Q: The target is a putative DNA-binding protein of the MmcQ/YjbR family: MSVEEIQNICRQLPTVTEDIKWGHDLVFSVGEKMFCVVGLDQSPTTASFKVRDDEFEEISNSPGFKPAPYVARYKWVLIEDVNKMKKADWEKYLLQSYELVKNKLPLKVRK

The starting binder is this nanobody, numbered sequentially: EVQLVESGGGVVQPGGSLRLSCVASRIDEGIHMPAWYRQTPGNQRDWLATIFSPTSTSYADSVKGRFTVSRDNAKNTVYLQMNSLRPEDTALYYCRDEVEGYWGQGTLVTVSS

Here is the predicted structure of the unmutated complex.
Amino acid sequence: MSVEEIQNICRQLPTVTEDIKWGHDLVFSVGEKMFCVVGLDQSPTTASFKVRDDEFEEISNSPGFKPAPYVARYKWVLIEDVNKMKKADWEKYLLQSYELVKNKLPLKVRK
Amino acid sequence: EVQLVESGGGVVQPGGSLRLSCVASRIDEGIHMPAWYRQTPGNQRDWLATIFSPTSTSYADSVKGRFTVSRDNAKNTVYLQMNSLRPEDTALYYCRDEVEGYWGQGTLVTVSS
Repeated sequence: MSVEEIQNICRQLPTVTEDIKWGHDLVFSVGEKMFCVVGLDQSPTTASFKVRDDEFEEISNSPGFKPAPYVARYKWVLIEDVNKMKKADWEKYLLQSYELVKNKLPLKVRK
Repeated sequence: EVQLVESGGGVVQPGGSLRLSCVASRIDEGIHMPAWYRQTPGNQRDWLATIFSPTSTSYADSVKGRFTVSRDNAKNTVYLQMNSLRPEDTALYYCRDEVEGYWGQGTLVTVSS
């Protein structure tokens, strides 16, 4: 999985913007809220994205993953090497992160 | 709705110092990943600094060593300490929550000789 392939997946989603932020990171956003961050200055390339509350502990403790060091309390995970996850899983998790951010679930007050 | 409010802007001589503050209107949420930007007329907002975690902060090269970002969780406040100010630091300074995309209204800093 390359940075270009991640870009192609994100660009298929409605109203996505992408920017280089903080000097080093490729950031994908919807409605000015970020849903995927690619660490371009890392070797190997890393990425972070939002997951569901009920899968956060399992995914963040899986090999090659950890809680995203900056946003873990908001259920973001970091994959330590973007090449360690298949394209189909990237398509699933990027869409999921996008929808979680776009729909903006309240602090579970309705559920 | 979260509102970010910057304060502490003003007029200062070159070589001087100024401390900006940014307060979130909601105490229970706070500022998730606070950042400072600045903007001169006719230009895009330039990133200056971001607090990623209690131990991880990053700065733009143009302000590294002169500006320090910090936060006080008890007051739900983020600060930008600006030292060794130069005329080119004159700008409207904005606070942002990088995760949620919220912006403040800005506070003006003028560095005049």

A: All structures and binding outcomes here are computed predictions, not measurements.

Q: Binder F52 rests against target W22 and Y70, while binder R96 forms a salt bridge with target E32 but lies near the target's positive K21. Could F52Y+R96E tighten the predicted hold?

A: No, a looser hold is predicted, so the starting design remains the reference. No reliable pose emerges, though glutamate might be repelled by target E32.

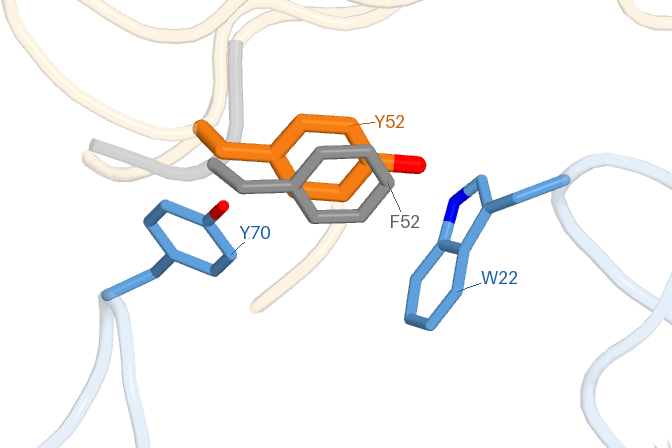
F52Y beside target W22 and Y70, with the old side chain gray, the new one orange and target residues blue. Throughout, dashed lines are the polar contacts of just the one model drawn; the description keeps to bonds found in a majority of the models.

Q: Binder E29 has a backbone hydrogen bond to target R73, binder S53 grazes target P69 and Y70, and binder Y102 grazes target K33. Would E29N+S53F+Y102W be expected to bind weaker than the reference, or stronger?

A: Weaker, by prediction. Its placement is uncertain, so contacts cannot explain why.

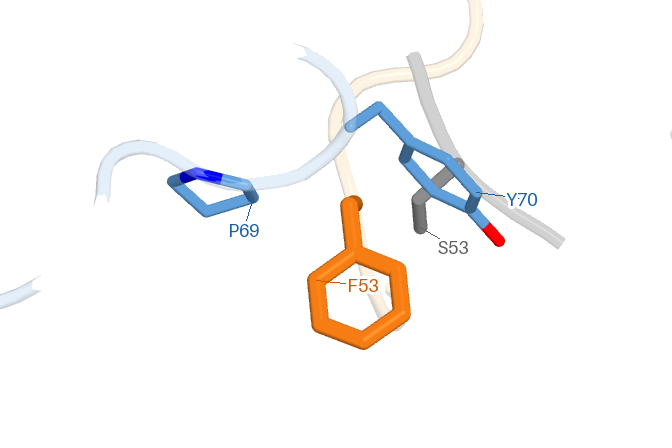
S53F beside target P69 and Y70.

Q: Binder H32 leans on and hydrogen-bonds to target Y74, and binder G101 just reaches target E32. True or false: H32D+G101A is predicted to bind less tightly.

A: False; it is predicted to bind more tightly and becomes the reference. The aspartate keeps both Y74 interactions and adds a salt bridge to target R73, while the alanine packs against target E32. Binder V99 also settles onto target V71 and Y74, although salt bridges to target K21 and K104 disappear. The new charge pair, closer packing or both may account for the gain.

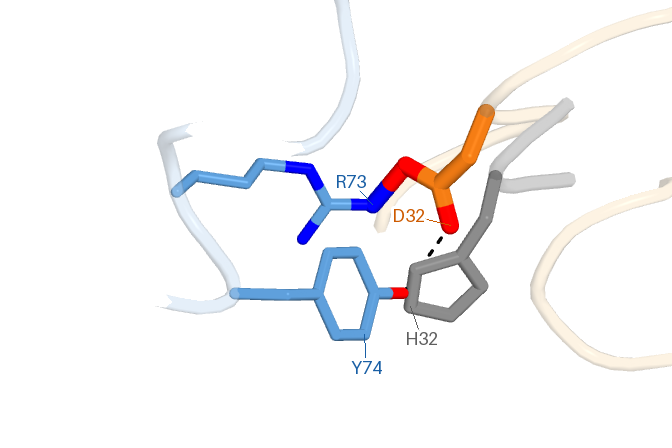
H32D beside target R73 and Y74.

Q: Binder E29 now lies against target R73 in a salt bridge, and binder M33 touches target W22 and M34. Could E29F+M33I tighten the modelled hold?

A: No, the modelled hold is far looser. The phenylalanine finds no stable partner, and the isoleucine meets target V71, which binder V99 leaves. Lost contact with target R73 and W22 may contribute.

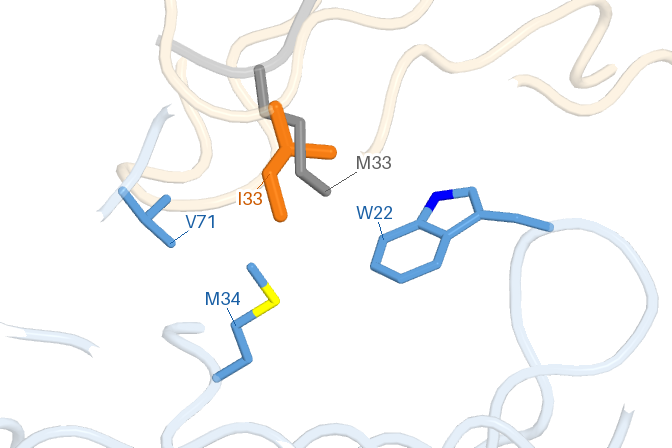
M33I beside target W22, M34 and V71.

Q: E29F+P54D replaces that same partner of target R73, plus binder P54, which has no lasting contact. Is predicted binding weaker or stronger?

A: Weaker, the prediction suggests. Binder D54 packs against and hydrogen-bonds to target Y70, but binder F29 again sits idle, and contacts with target M34 and V71 lapse. Those losses may outweigh the additions.

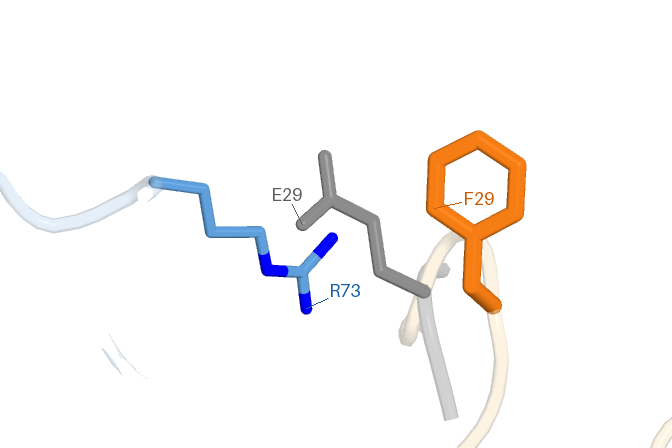
E29F beside target R73, with the old binder laid onto the new pose.

Q: Binder F52 and E98 both lie against target W22, with E98 also hydrogen-bonding to it. True or false: F52Y+E98Q is expected to bind less tightly.

A: True, far less tightly in the prediction, with no dependable pose. The surroundings of target W22 may tolerate an added hydroxyl or a lost charge poorly.

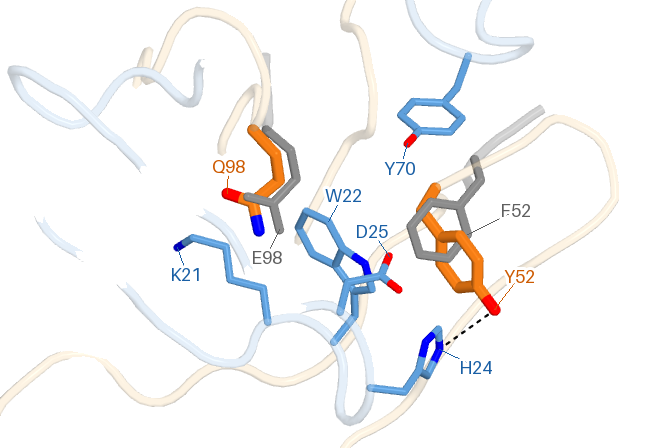
F52Y+E98Q beside target K21, W22, H24, D25 and Y70.

Q: Binder T50 and E98 touch target W22, while binder E100 pairs with target K33 and hydrogen-bonds to target Y74. Could T50F+E98Y+E100W give a tighter computed hold?

A: No, the computed hold is much looser, and the binder cannot be placed reliably. Three large rings may overcrowd the interface.

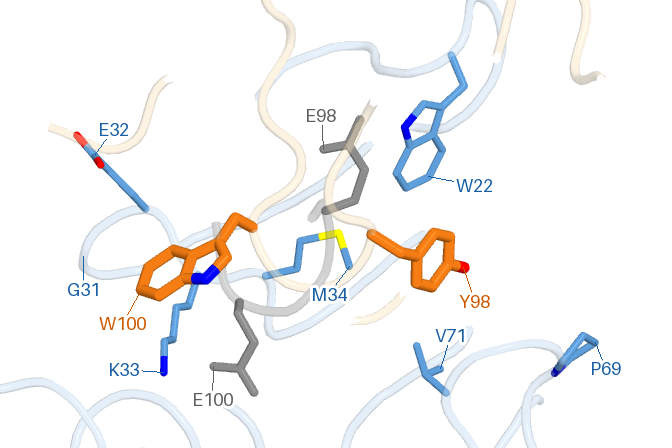
E98Y+E100W with target residues including W22, E32 and K33.

Q: S53R+E100D+A101D changes binder residues touching target Y70, K33 and E32, respectively. Should we expect weaker binding, or stronger?

A: Much weaker binding is expected. The pose is unresolved, but an aspartate at binder position 101 could repel target E32.

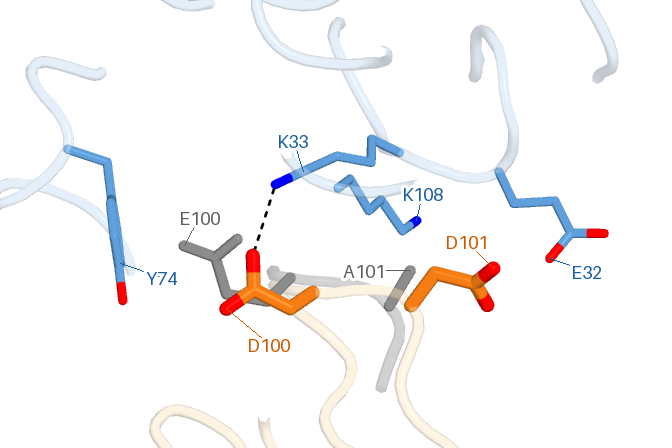
E100D+A101D beside target E32, K33, Y74 and K108.

Q: Binder D32 engages target R73 and Y74, whereas binder P34 and P54 make no consistent contact. True or false: D32P+P34M+P54D loosens predicted binding.

A: True, predicted binding is looser. Binder D54 again reaches target Y70, and binder M34 stays off the target. Binder P32 still touches target Y74 but loses the hydrogen bond and salt bridge, a plausible cost of its nonpolar side chain.

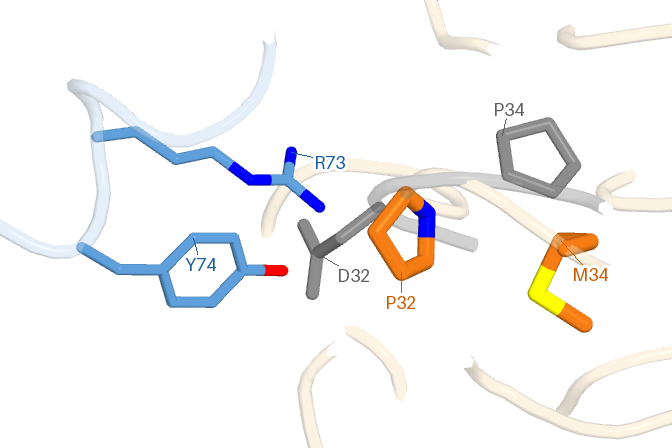
D32P+P34M beside target R73 and Y74.

Q: D32Y+T50F replaces that same aspartate and the binder threonine against target W22. Could it tighten the predicted hold?

A: No, a far looser hold is predicted, without a trustworthy pose. Tyrosine cannot form the salt bridge, and either ring may be too bulky.

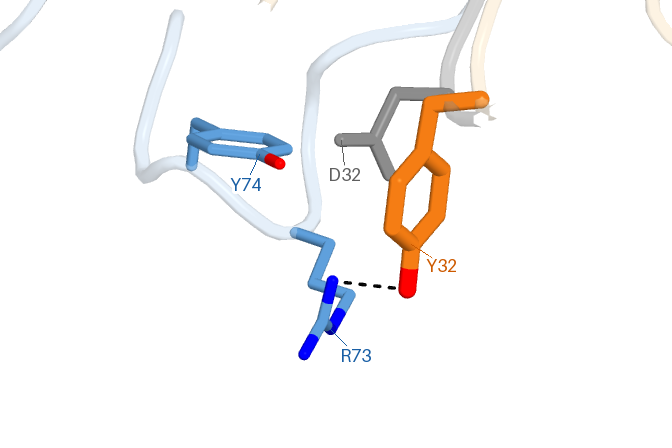
D32Y beside target R73 and Y74.

Q: Binder D28 and P54 lack stable contacts, and binder M33 rests on target W22 and M34. Would D28T+M33I+P54D bind weaker or stronger in the model?

A: Stronger in the model, making it the new reference. Binder T28 stays clear, binder I33 packs against target W22 and Y70, and binder D54 touches and hydrogen-bonds to that tyrosine. Binder S58 also engages target W22, though binder E98 loses its hydrogen bond there. A better fit around both rings may help, but M33I and P54D also appear in losing designs, so context seems to matter.

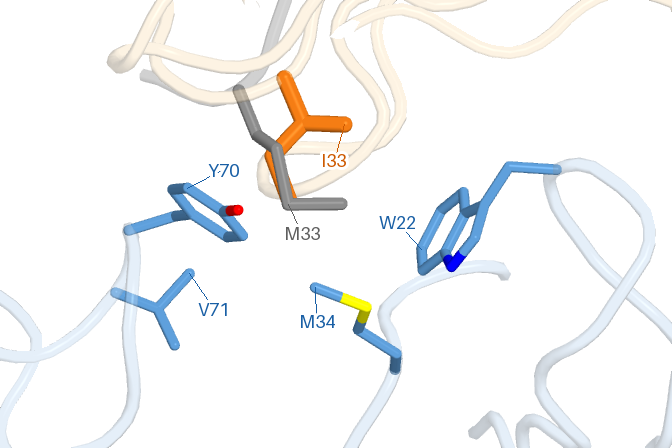
M33I beside target W22, M34, Y70 and V71.

Q: Binder F52 spans target W22 and Y70, and binder S56 skims the latter. True or false: F52V+S56R is predicted to bind less tightly.

A: True, it is predicted to bind less tightly. The arginine gains a salt bridge to target D25 and a hydrogen bond to the backbone of target W22, but the valine misses target Y70. New polar contacts may not compensate for the lost ring.

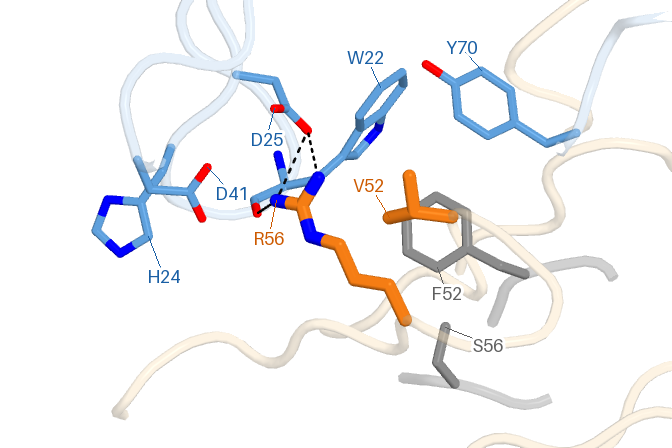
F52V+S56R beside target W22, H24, D25, D41 and Y70.

Q: Binder S58 touches target W22 and hydrogen-bonds to its backbone, while binder A101 nestles against target E32 and K33. Could S58A+A101T tighten the modelled hold?

A: No, the modelled hold is far looser, with no convincing pose. Branched threonine may not fit where alanine does, and alanine at 58 offers nothing to replace the serine's hydrogen bond.

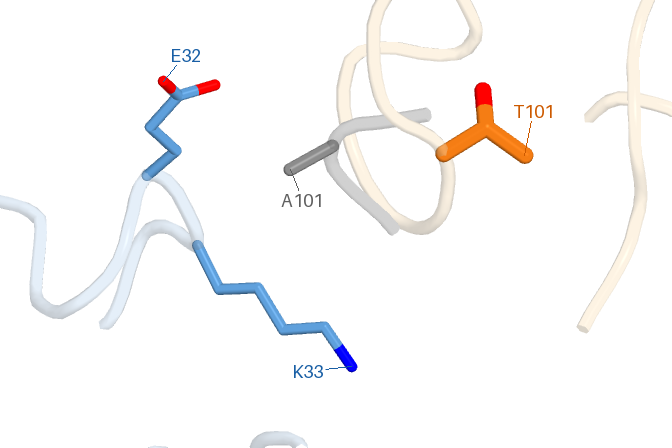
A101T beside target E32 and K33, with the variant laid onto the earlier design's pose.

Q: F52V+D54G changes the binder ring spanning target W22 and Y70, and the aspartate hydrogen-bonded to that tyrosine. Weaker or stronger, by prediction?

A: Far weaker, by prediction. The glycine's backbone hydrogen-bonds to target Y70, but binder positions 33, 52 and 54 all stop packing against that ring, which probably explains the loss.

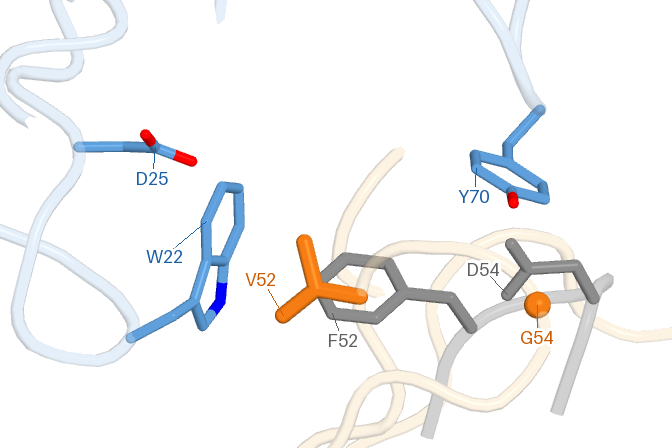
F52V+D54G beside target W22, D25 and Y70.

Q: Binder I31 and P34, in the CDR1 loop, have no regular target contact. True or false: I31L+P34M is expected to bind less tightly.

A: False; tighter binding is expected, and this becomes the reference. Neither new residue contacts the target steadily, and binder V99 leaves target M34, so contacts do not explain the gain. An effect on loop shape is possible.

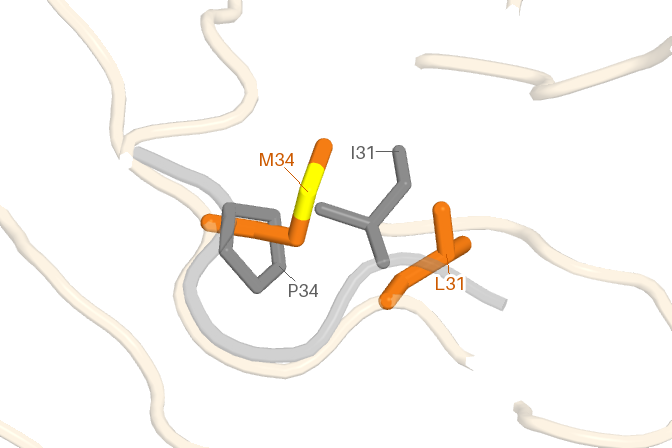
I31L+P34M, with no target residue close enough to draw.

Q: Binder D32 bonds with target R73 and Y74, binder F52 spans target W22 and Y70, and binder S53 brushes target Y70. Could D32E+F52V+S53T tighten the computed hold?

A: No, the computed hold is much looser. The glutamate keeps both bonds, and all three new residues touch target Y70. However, the valine misses target W22, binder D54 leaves target Y70, and binder W47 leaves target G23. Shrinking position 52 is again a suspect.

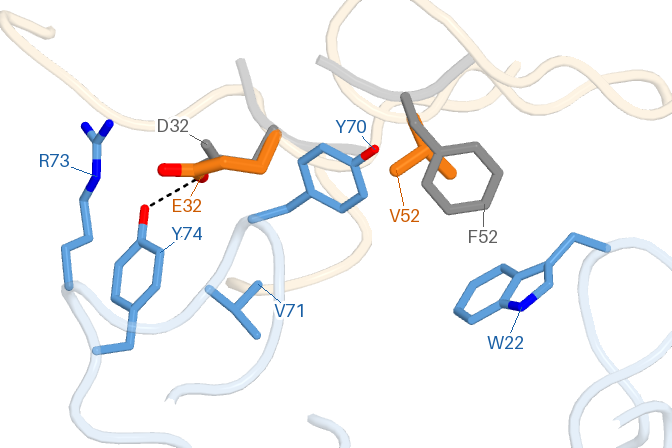
D32E+F52V beside target W22, Y70, V71, R73 and Y74.

Q: D32N+F52G+S58A changes the binder aspartate paired with target R73 and two residues against target W22. Would predicted binding be weaker or stronger?

A: Much weaker, the prediction says, and the pose is indeterminate. Removing a charge, a ring and a hydroxyl together probably strips away too much.

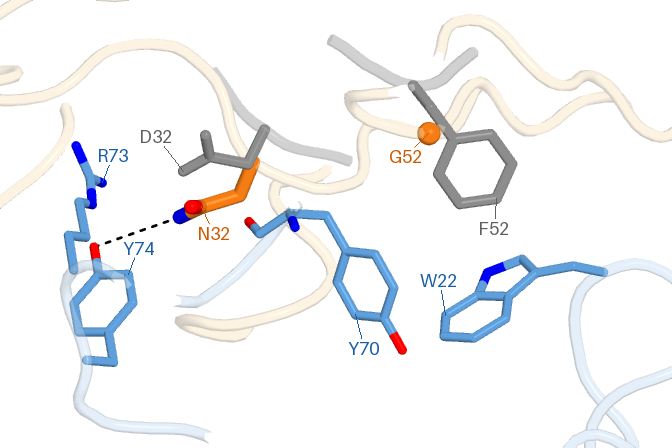
D32N+F52G beside target W22, Y70, R73 and Y74.

Q: Binder E29 and E100 form salt bridges with target R73 and K33, respectively, and binder S58 hydrogen-bonds to the backbone of target W22. True or false: E29Y+S58Y+E100Q is predicted to bind less tightly.

A: False; it is predicted to bind more tightly and becomes the reference. Binder Y29 lies against target R73 and Y74, binder Y58 covers target W22 and H24, and binder Q100 only grazes target K33 and Y74. Broad aromatic packing may more than repay the lost polar bonds, though no mutation can be credited alone.

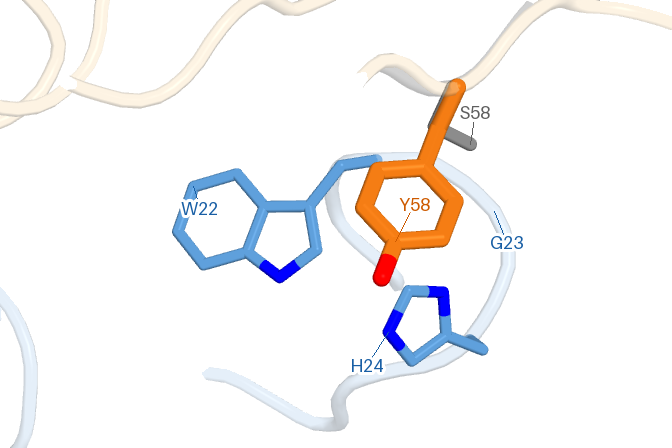
S58Y beside target W22, G23 and H24.

Q: Binder D32 now touches target Y70 as well as R73 and Y74, and binder Y58 covers target W22 and H24. Could D32E+Y58N tighten the predicted hold?

A: No, the predicted hold stays similar, and the reference stands. The glutamate preserves the aspartate's interactions, while the asparagine hydrogen-bonds to target H24 and the backbone of target W22, perhaps offsetting the lost packing.

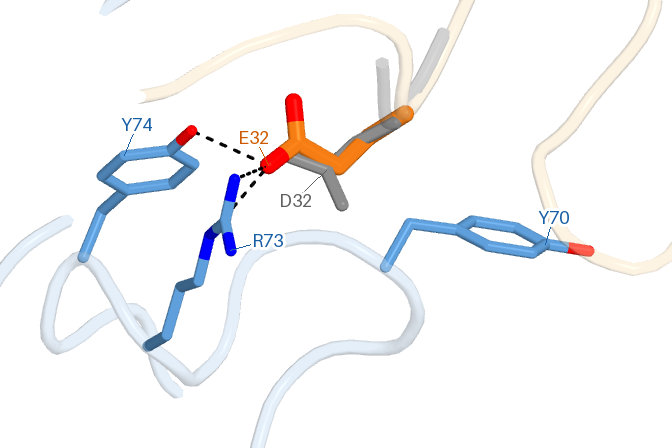
D32E beside target Y70, R73 and Y74.

Q: Which design is best overall?

A: The one carrying D28T+E29Y+I31L+H32D+M33I+P34M+P54D+S58Y+E100Q+G101A. It has a confidently modelled interface and is predicted to bind far better than the start: EVQLVESGGGVVQPGGSLRLSCVASRITYGLDIMAWYRQTPGNQRDWLATIFSDTSTYYADSVKGRFTVSRDNAKNTVYLQMNSLRPEDTALYYCRDEVQAYWGQGTLVTVSS

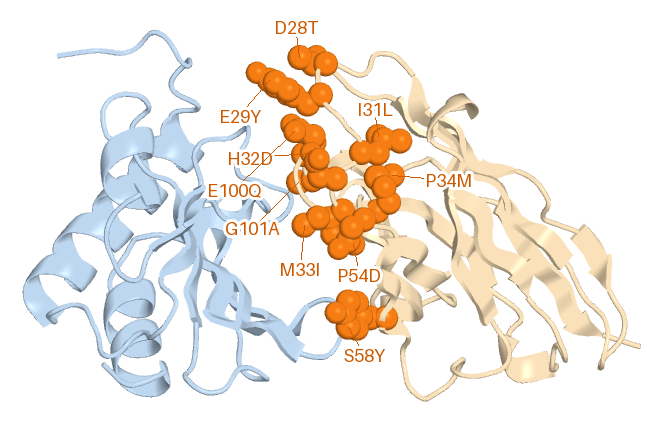
The whole complex, with the target pale blue, the binder pale orange and side chains that differ from the start as orange spheres.

Q: What does this target want from a binder?

A: The predictions favor close packing around its aromatic loop residues. Binder I33, W47, T50, F52, Y58 and E98 surround target W22, and binder F52 and D54 hold target Y70. Phenylalanine looks preferable at 52, since every design replacing it fares worse, although always alongside other mutations. Position 58 appears to accept either tyrosine's packing or asparagine's hydrogen bonds.

At target R73 and Y74, they favor an acidic residue at binder position 32, supported by packing from binder Y29 and V99. Binder R96 and E98 supply opposite charges to target E32 and K21, and a small alanine suits binder position 101. The charge at binder position 100 seems dispensable.

They disfavor designs that remove the acid at binder position 32 or 98, put a bulky ring at 50, or enlarge 101 beyond alanine. Because the mutations come in combinations, each of these preferences is an inference.